Mutating an antibody Fv against a family 2 glycosyltransferase

The target is a glycosyltransferase family 2 protein from Gammaproteobacteria, possibly a single domain: MRCALVIPTRNAGAHLDRLLPALAAQRRQPDSILVVDSRSSDDTVERFRAFGARVEVIEPASFNHGGTRRWASQQVEADALVYLS

The starting antibody Fv: VH: DVQLQESGPSLVKPSQTLSLTCSVTGDSVSSGLWSWIRKFPGNRLEYMGYVQELGGTIYNPSLKSRISITRDTSKNQYYLDLNSVTTEDTATYYCANGPDKYWGQGTLVTVSA VL: DIVLTQSPATLSVTPGNSVSLSCRASQSVSYDLHWYQQKSHESPRLLIKAADILESGIPSRFSGSGSGTDFTLSINSVETEDFGMYFCQQWYGNIPTFGGGTKLEIK

Folding the sequences together gives this model.
Amino acid sequence: MRCALVIPTRNAGAHLDRLLPALAAQRRQPDSILVVDSRSSDDTVERFRAFGARVEVIEPASFNHGGTRRWASQQVEADALVYLS
Amino acid sequence: DVQLQESGPSLVKPSQTLSLTCSVTGDSVSSGLWSWIRKFPGNRLEYMGYVQELGGTIYNPSLKSRISITRDTSKNQYYLDLNSVTTEDTATYYCANGPDKYWGQGTLVTVSA
Amino acid sequence: DIVLTQSPATLSVTPGNSVSLSCRASQSVSYDLHWYQQKSHESPRLLIKAADILESGIPSRFSGSGSGTDFTLSINSVETEDFGMYFCQQWYGNIPTFGGGTKLEIK
Repeated sequence: MRCALVIPTRNAGAHLDRLLPALAAQRRQPDSILVVDSRSSDDTVERFRAFGARVEVIEPASFNHGGTRRWASQQVEADALVYLS
Repeated sequence: DVQLQESGPSLVKPSQTLSLTCSVTGDSVSSGLWSWIRKFPGNRLEYMGYVQELGGTIYNPSLKSRISITRDTSKNQYYLDLNSVTTEDTATYYCANGPDKYWGQGTLVTVSA
Repeated sequence: DIVLTQSPATLSVTPGNSVSLSCRASQSVSYDLHWYQQKSHESPRLLIKAADILESGIPSRFSGSGSGTDFTLSINSVETEDFGMYFCQQWYGNIPTFGGGTKLEIK
């Protein structure tokens, strides 16, 4: 079973010091990570890309919880999606 | 600030392996994203590939199995190996981090018989 | 590969005038388009990330705009230190690609 992790984000740089080590320490890693970024201006995108995530940047006004989740499911080939927020 | 410096041969013969070292100070090569980029005569830039924080590598498809990027955390270095070079591999080679905020000064490698 | 086409190839300008440089992508790269400057005998220098975000330490006379396939780098009131090569780069795909560059030279 292929699992994809989907992370909506904006300017999360202060939180990544905790989040990224926690993701790295998971006993079972997701098969892929998709970050949906609402135009971060800090180093959020760069840090997720360095971690190995695919990053899709969207306009903040286009963010919609249902629509963005549906769009994200179409961007990955996975049997299961896990959403973090 | 992160500082990067390329080292290795300036002349390589066709069919040999080009091997370059990037020496890093100011950060650990075990953290972040570490790239190799080259500039051909005529100002064309090519992204060759990179190693990600957890050790995954992404390579330019045009280089396929010719390229290998590795790192040595004990020496705080990362490396480029490019197999089976031809004269078309003559270029200035850069290492970069961050992504691509910090660059080495570049090293010219000529492939010539 | 995502192809980036930069125009013009060369742009001659008198210091004090303003210029715009174009970068067009063969497919949408969303906002994942970045601008670099490279002067002779120097390494590339990041100017603008994510289409319109000015890097720290870059003069405010530089600005970026666009999304999708059409992007512009603008330099308001060109200064003599601005002459050199300008490259766009996309990182929408797994492997970044660069445009062919625009040479900004003194008129």

The site includes a target loop (R39 to D43), a helix bearing E46, R49, A50 and F51, and a strand (V55 to V57) leading to E59. Antibody residues are marked heavy or light, and all others are the target's. Numbering is sequential along each chain rather than by an antibody scheme. All structures and binding outcomes are computed, not measured. Each trial mutates the parent sequence, the best design so far.

Q: Heavy G32 only grazes A50. Does G to F at position 32 impair binding?

A: No, predicted binding is intact. The ring rests against E46, R47 and A50 without evident benefit, and the parent sequence stays.

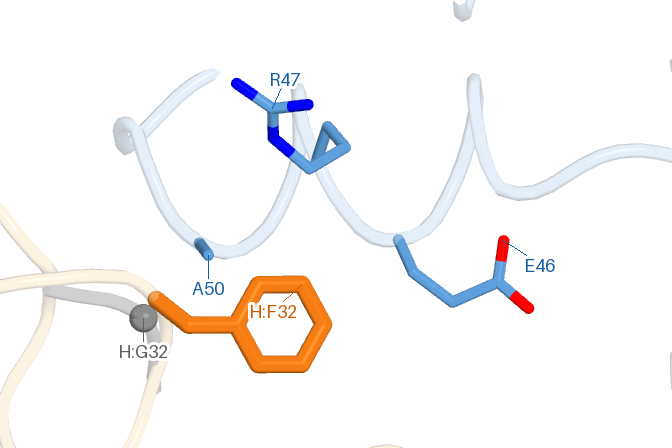
Heavy G to F at position 32 beside E46, R47 and A50, with the old residue gray, the new orange and the target blue. In every panel, a dashed line is a polar contact in that particular model; the text counts only contacts that most of the models share.

Q: Heavy Q52 lies against G52, while light E55 has no stable contact. What happens with Q to M at heavy position 52 and E to M at light position 55?

A: Predicted binding improves, and both mutations are kept. Heavy M52 only brushes R49, A50 and G52, and light M55 makes no lasting contact, so the contacts leave the gain unexplained.

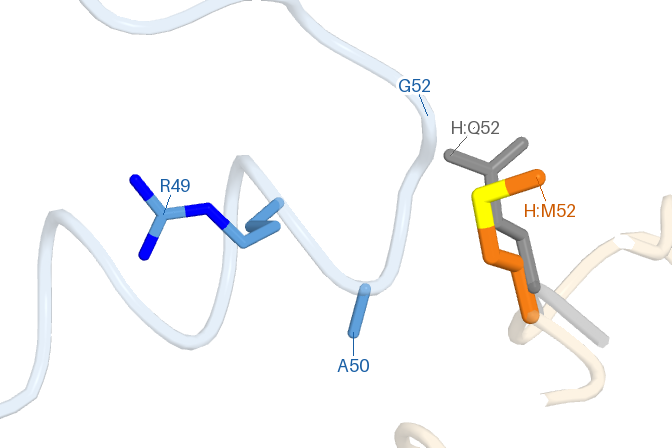
Heavy Q to M at position 52, near R49, A50 and G52.

Q: Heavy E53 and light A50 hydrogen-bond through their backbones to target A50 and R39 respectively. Heavy L54 touches F51, and light K49 bonds to the D42 backbone and salt-bridges E46. How is binding affected by heavy E to D at position 53 and L to N at 54, with light K to Y at 49 and A to S at 50?

A: Very negatively, in the prediction. Heavy D53 and light S50 keep the backbone bonds, but heavy N54 leaves F51 and light Y49 loses both lysine interactions. Those losses may explain the drop.

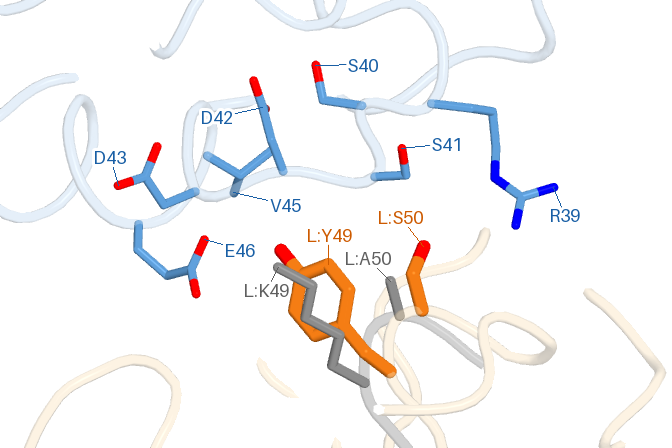
Light K to Y at position 49 and A to S at 50, near R39, D42 and E46.

Q: Light A50 bonds to R39 through its backbone. Any benefit from A to Q at position 50?

A: Yes, a predicted benefit, and the mutation joins the parent sequence. The same backbone bond persists, so the contacts offer no clear reason.

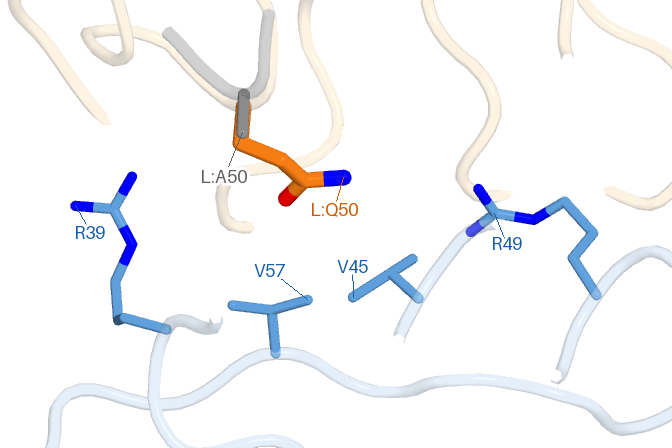
Light A to Q at position 50, near R39, V45, R49 and V57.

Q: Heavy W34 has no stable contact, heavy M52 skims the target, heavy E53 bonds to A50 and heavy P99 touches E46. Do heavy W to K at position 34, M to Q at 52, E to T at 53 and P to G at 99 impair binding?

A: Yes, predicted binding is impaired. Heavy T53 adds a bond to A50, but heavy G99 hardly reaches E46 and heavy L33 slips off R49. Replacing tryptophan with a charge might also unsettle the antibody's own packing.

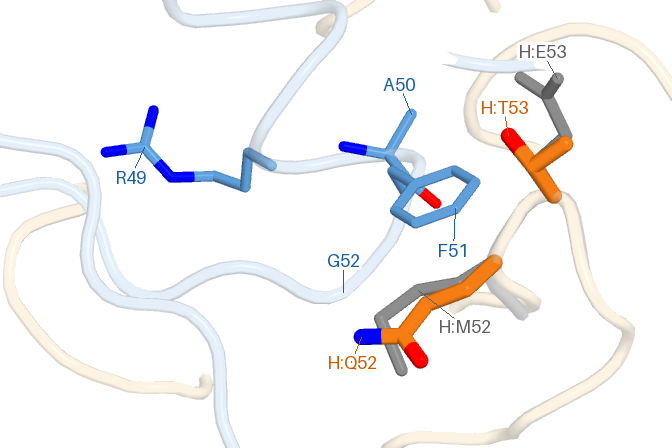
Heavy E to T at position 53 and M to Q at 52, beside target R49 to G52.

Q: Heavy L33 touches R49 and A50, light S30 bonds to the V57 backbone, light I53 touches S41 and light Y92 bonds to E56. What happens with heavy L to Y at position 33, plus light S to T at 30, I to Y at 53 and Y to F at 92?

A: Modelled binding deteriorates sharply. Heavy Y33 loses R49, and light F92 lacks the hydroxyl that bonded to E56. Either loss could contribute.

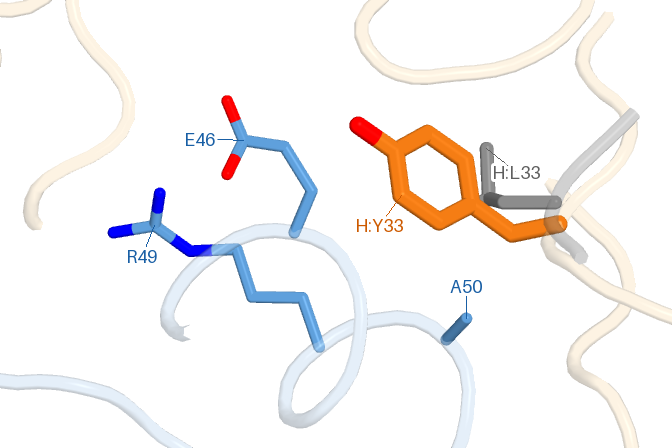
Heavy L to Y at position 33, near E46, R49 and A50.

Q: Light Y31 lies against R39, V57 and E59, light Y92 bonds to E56, heavy P99 touches E46 and heavy M52 skims the target. How is binding affected by heavy M to W at position 52 and P to K at 99, with light Y to S at 31 and Y to V at 92?

A: Predicted binding is far worse. The complex cannot be modelled reliably, so the cause remains open.

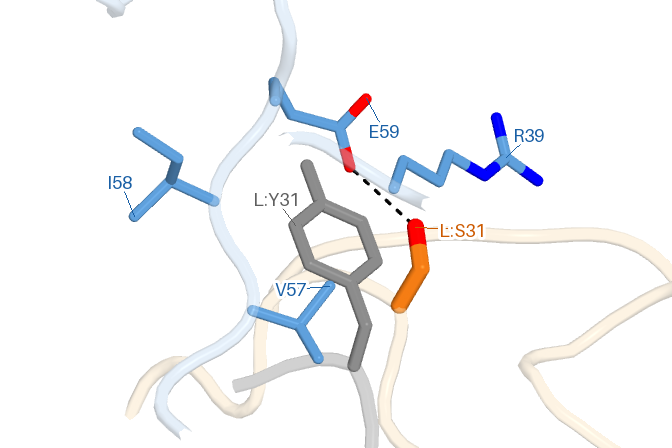
Light Y to S at position 31, near R39, V57 and E59.

Q: Light N94 has no stable target contact. Any benefit from N to D at position 94?

A: No predicted benefit or harm, probably because the aspartate also stays clear of the target. It is not kept.

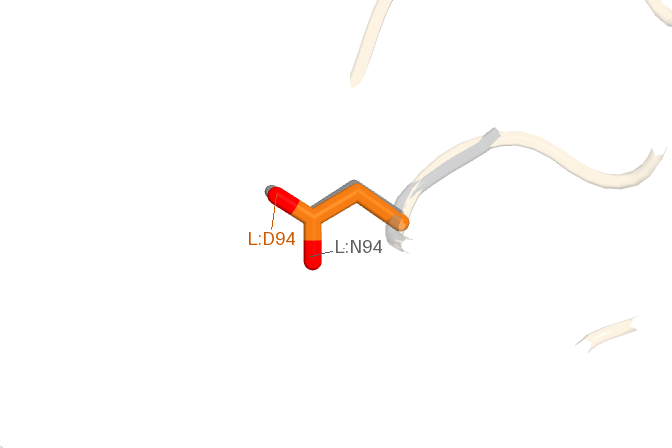
Light N to D at position 94, with no target residue close enough to draw.

Q: Heavy G32 grazes A50, and heavy I58 has no lasting contact. Do heavy G to F at position 32 and I to N at 58 impair binding?

A: No, predicted binding holds, and the parent sequence stays. The ring again covers E46, R47 and A50, and heavy M52 settles onto A50, but heavy L33 loses R49, perhaps offsetting this.

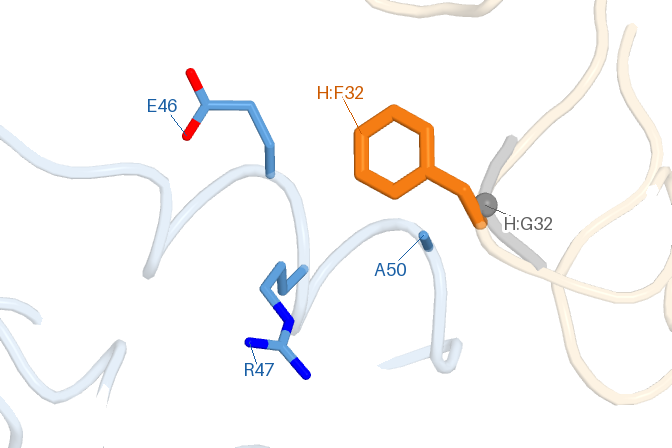
Heavy G to F at position 32, near E46, R47 and A50.

Q: Heavy P99 touches E46, and light D32 salt-bridges R49. What happens when heavy G to F at position 32 and I to N at 58 return alongside heavy P to G at 99 and light D to Q at 32?

A: Predicted binding improves, and all four are kept. Light Q32 hydrogen-bonds to R49 and the V55 backbone and touches V57, while the light W91 backbone gains a bond to R49. Heavy F32 covers the helix, and heavy G99 only grazes E46. The longer, neutral glutamine may help by linking helix and strand, though no trial isolates it.

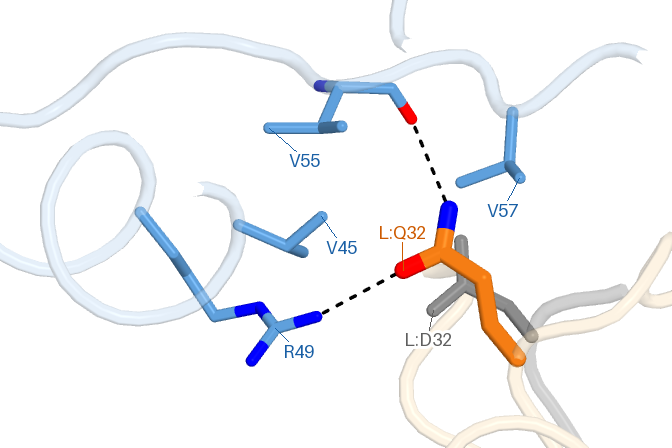
Light D to Q at position 32, near V45, R49, V55 and V57.

Q: Light Y31 spans R39, V57 and E59, hydrogen-bonding to the last. How is binding affected by Y to S at position 31 alone?

A: Negatively, by prediction. Serine touches and bonds to R39 but loses V57 and E59, suggesting that the ring's reach matters.

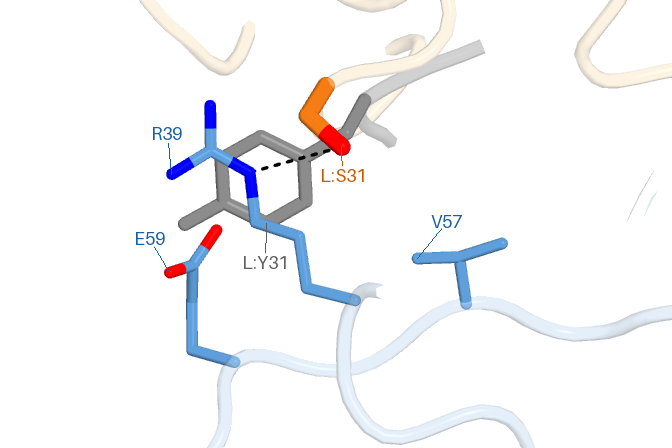
Light Y to S at position 31, beside R39, V57 and E59.

Q: Heavy L54 rests on F51. Any benefit from L to K at position 54?

A: Neither benefit nor harm is predicted, so leucine stays. Lysine bonds to Q29 and still touches F51, plausibly through its hydrocarbon stem.

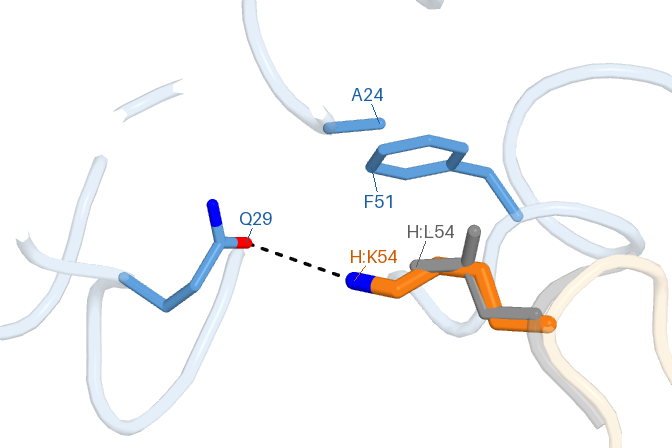
Heavy L to K at position 54, near A24, Q29 and F51.

Q: Heavy L33 touches R49 and A50, and light Y31 bonds to E59. Do heavy L to P at position 33 and light Y to F at 31 impair binding?

A: Yes, predicted binding falls steeply. Light F31 keeps its packing but loses the hydrogen bond, heavy P33 loses R49, and heavy F32 leaves A50. Proline may distort the loop, though the missing hydroxyl could also matter.

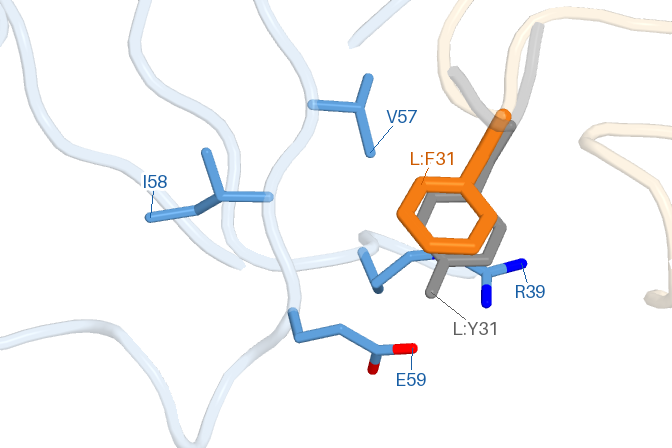
Light Y to F at position 31, near R39, V57 and E59.

Q: Heavy F32 and heavy L33 cover the helix, light D52 salt-bridges R39 and light I53 touches S41. What happens with heavy F to S at position 32 and L to F at 33, plus light D to V at 52 and I to L at 53?

A: Predicted binding deteriorates greatly, with no dependable model of the complex. Disturbed helix packing and the lost charge are possible causes.

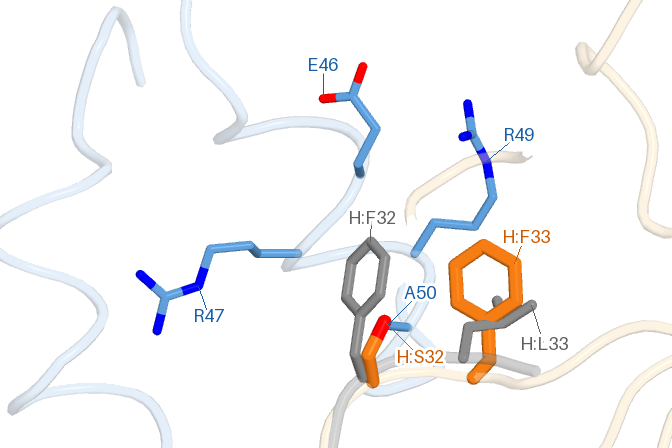
Heavy L to F at position 33 and F to S at 32, overlaid on the parent's pose near E46, R47, R49 and A50.

Q: Heavy E53 bonds to A50, backbone to backbone. How is binding affected by E to I at position 53?

A: Predicted binding hardly changes, so glutamate stays. Isoleucine touches A50 and F51 and keeps the bond, which seems to need no particular side chain.

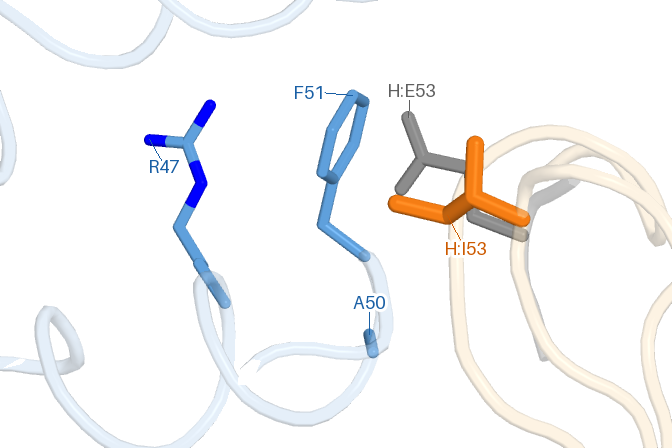
Heavy E to I at position 53, near R47, A50 and F51.

Q: Heavy M52 now rests on A50, and light Y92 touches and bonds to E56. Any benefit from heavy M to F at position 52 with light Y to R at 92?

A: No predicted benefit or harm, and neither is kept. Heavy F52 shifts to G52, heavy L54 reaches A24, and light R92 salt-bridges E56, perhaps standing in for tyrosine's bond.

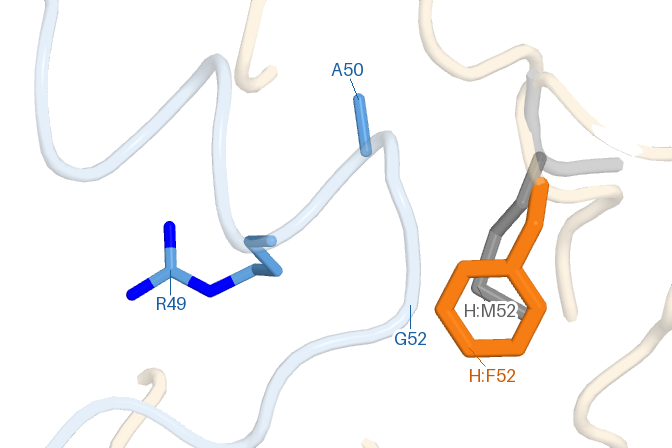
Heavy M to F at position 52, near R49, A50 and G52.

Q: With heavy M52 against A50, does M to F at position 52 alone impair binding?

A: No, predicted binding is intact, and methionine stays. The ring moves to G52 and light W91 loses its backbone bond to R49, apparently an even trade.

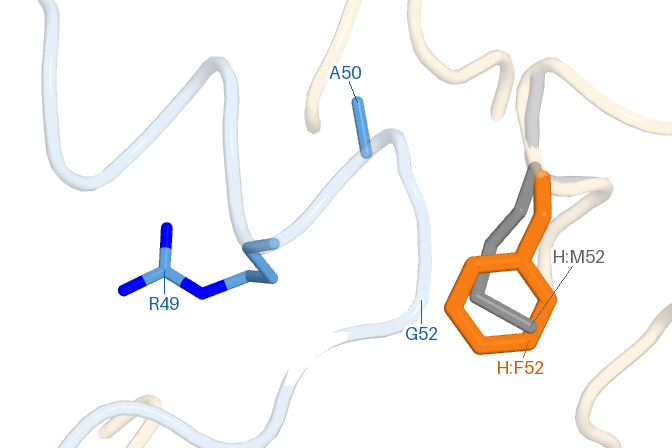
Heavy M to F at position 52, beside R49, A50 and G52.

Q: Light Y92 touches and hydrogen-bonds to E56. What happens with Y to H at position 92?

A: Binding is expected to stay level, and tyrosine remains. Histidine keeps the hydrogen bond, which may be enough here.

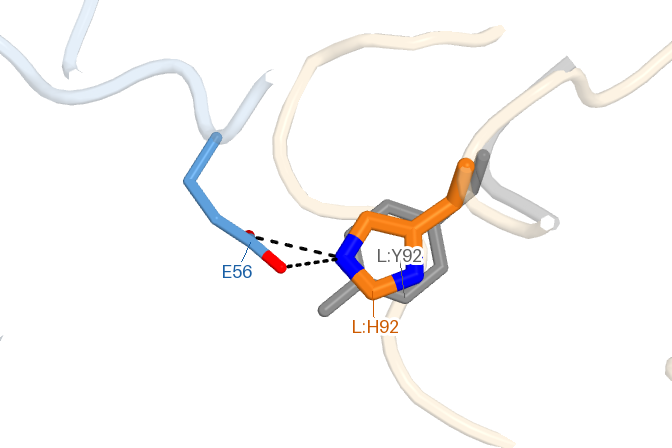
Light Y to H at position 92, beside E56.

The best design overall: VH: DVQLQESGPSLVKPSQTLSLTCSVTGDSVSSFLWSWIRKFPGNRLEYMGYVMELGGTNYNPSLKSRISITRDTSKNQYYLDLNSVTTEDTATYYCANGGDKYWGQGTLVTVSA VL: DIVLTQSPATLSVTPGNSVSLSCRASQSVSYQLHWYQQKSHESPRLLIKQADILMSGIPSRFSGSGSGTDFTLSINSVETEDFGMYFCQQWYGNIPTFGGGTKLEIK

It carries heavy F32, M52, N58 and G99, and light Q32, Q50 and M55. It is predicted to bind far better than the start, with a confidently modelled interface.

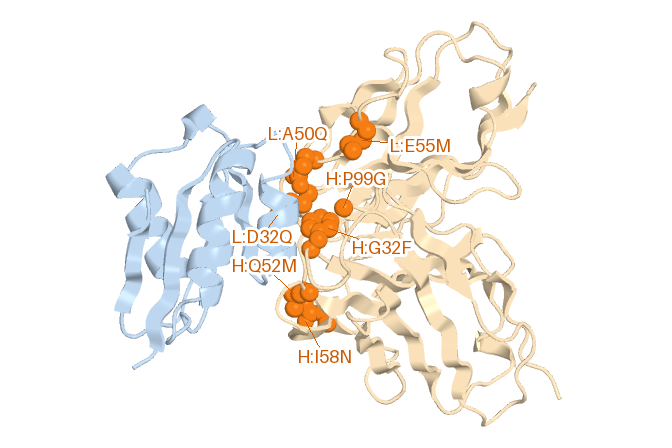
The whole final complex, with the target pale blue, the antibody pale orange and mutated side chains as orange spheres.

On the target helix, the predictions favor hydrophobic packing from heavy F32 and L33, with a backbone bond from heavy position 53. Along the strand, they favor tyrosine at light 31, probably glutamine at light 32, and a hydrogen-bond donor facing E56 at light 92. The best design also keeps light W91 against R49 and two charge pairs, light K49 with E46 and light D52 with R39. Glutamine is favored over alanine at light 50, for unclear reasons.

Heavy positions 52 to 54 tolerate some variety. The clearest thing to avoid is shrinking light Y31 to serine. Replacing heavy L33 or breaking either charge pair also looks risky, though those large predicted losses all involve other mutations too.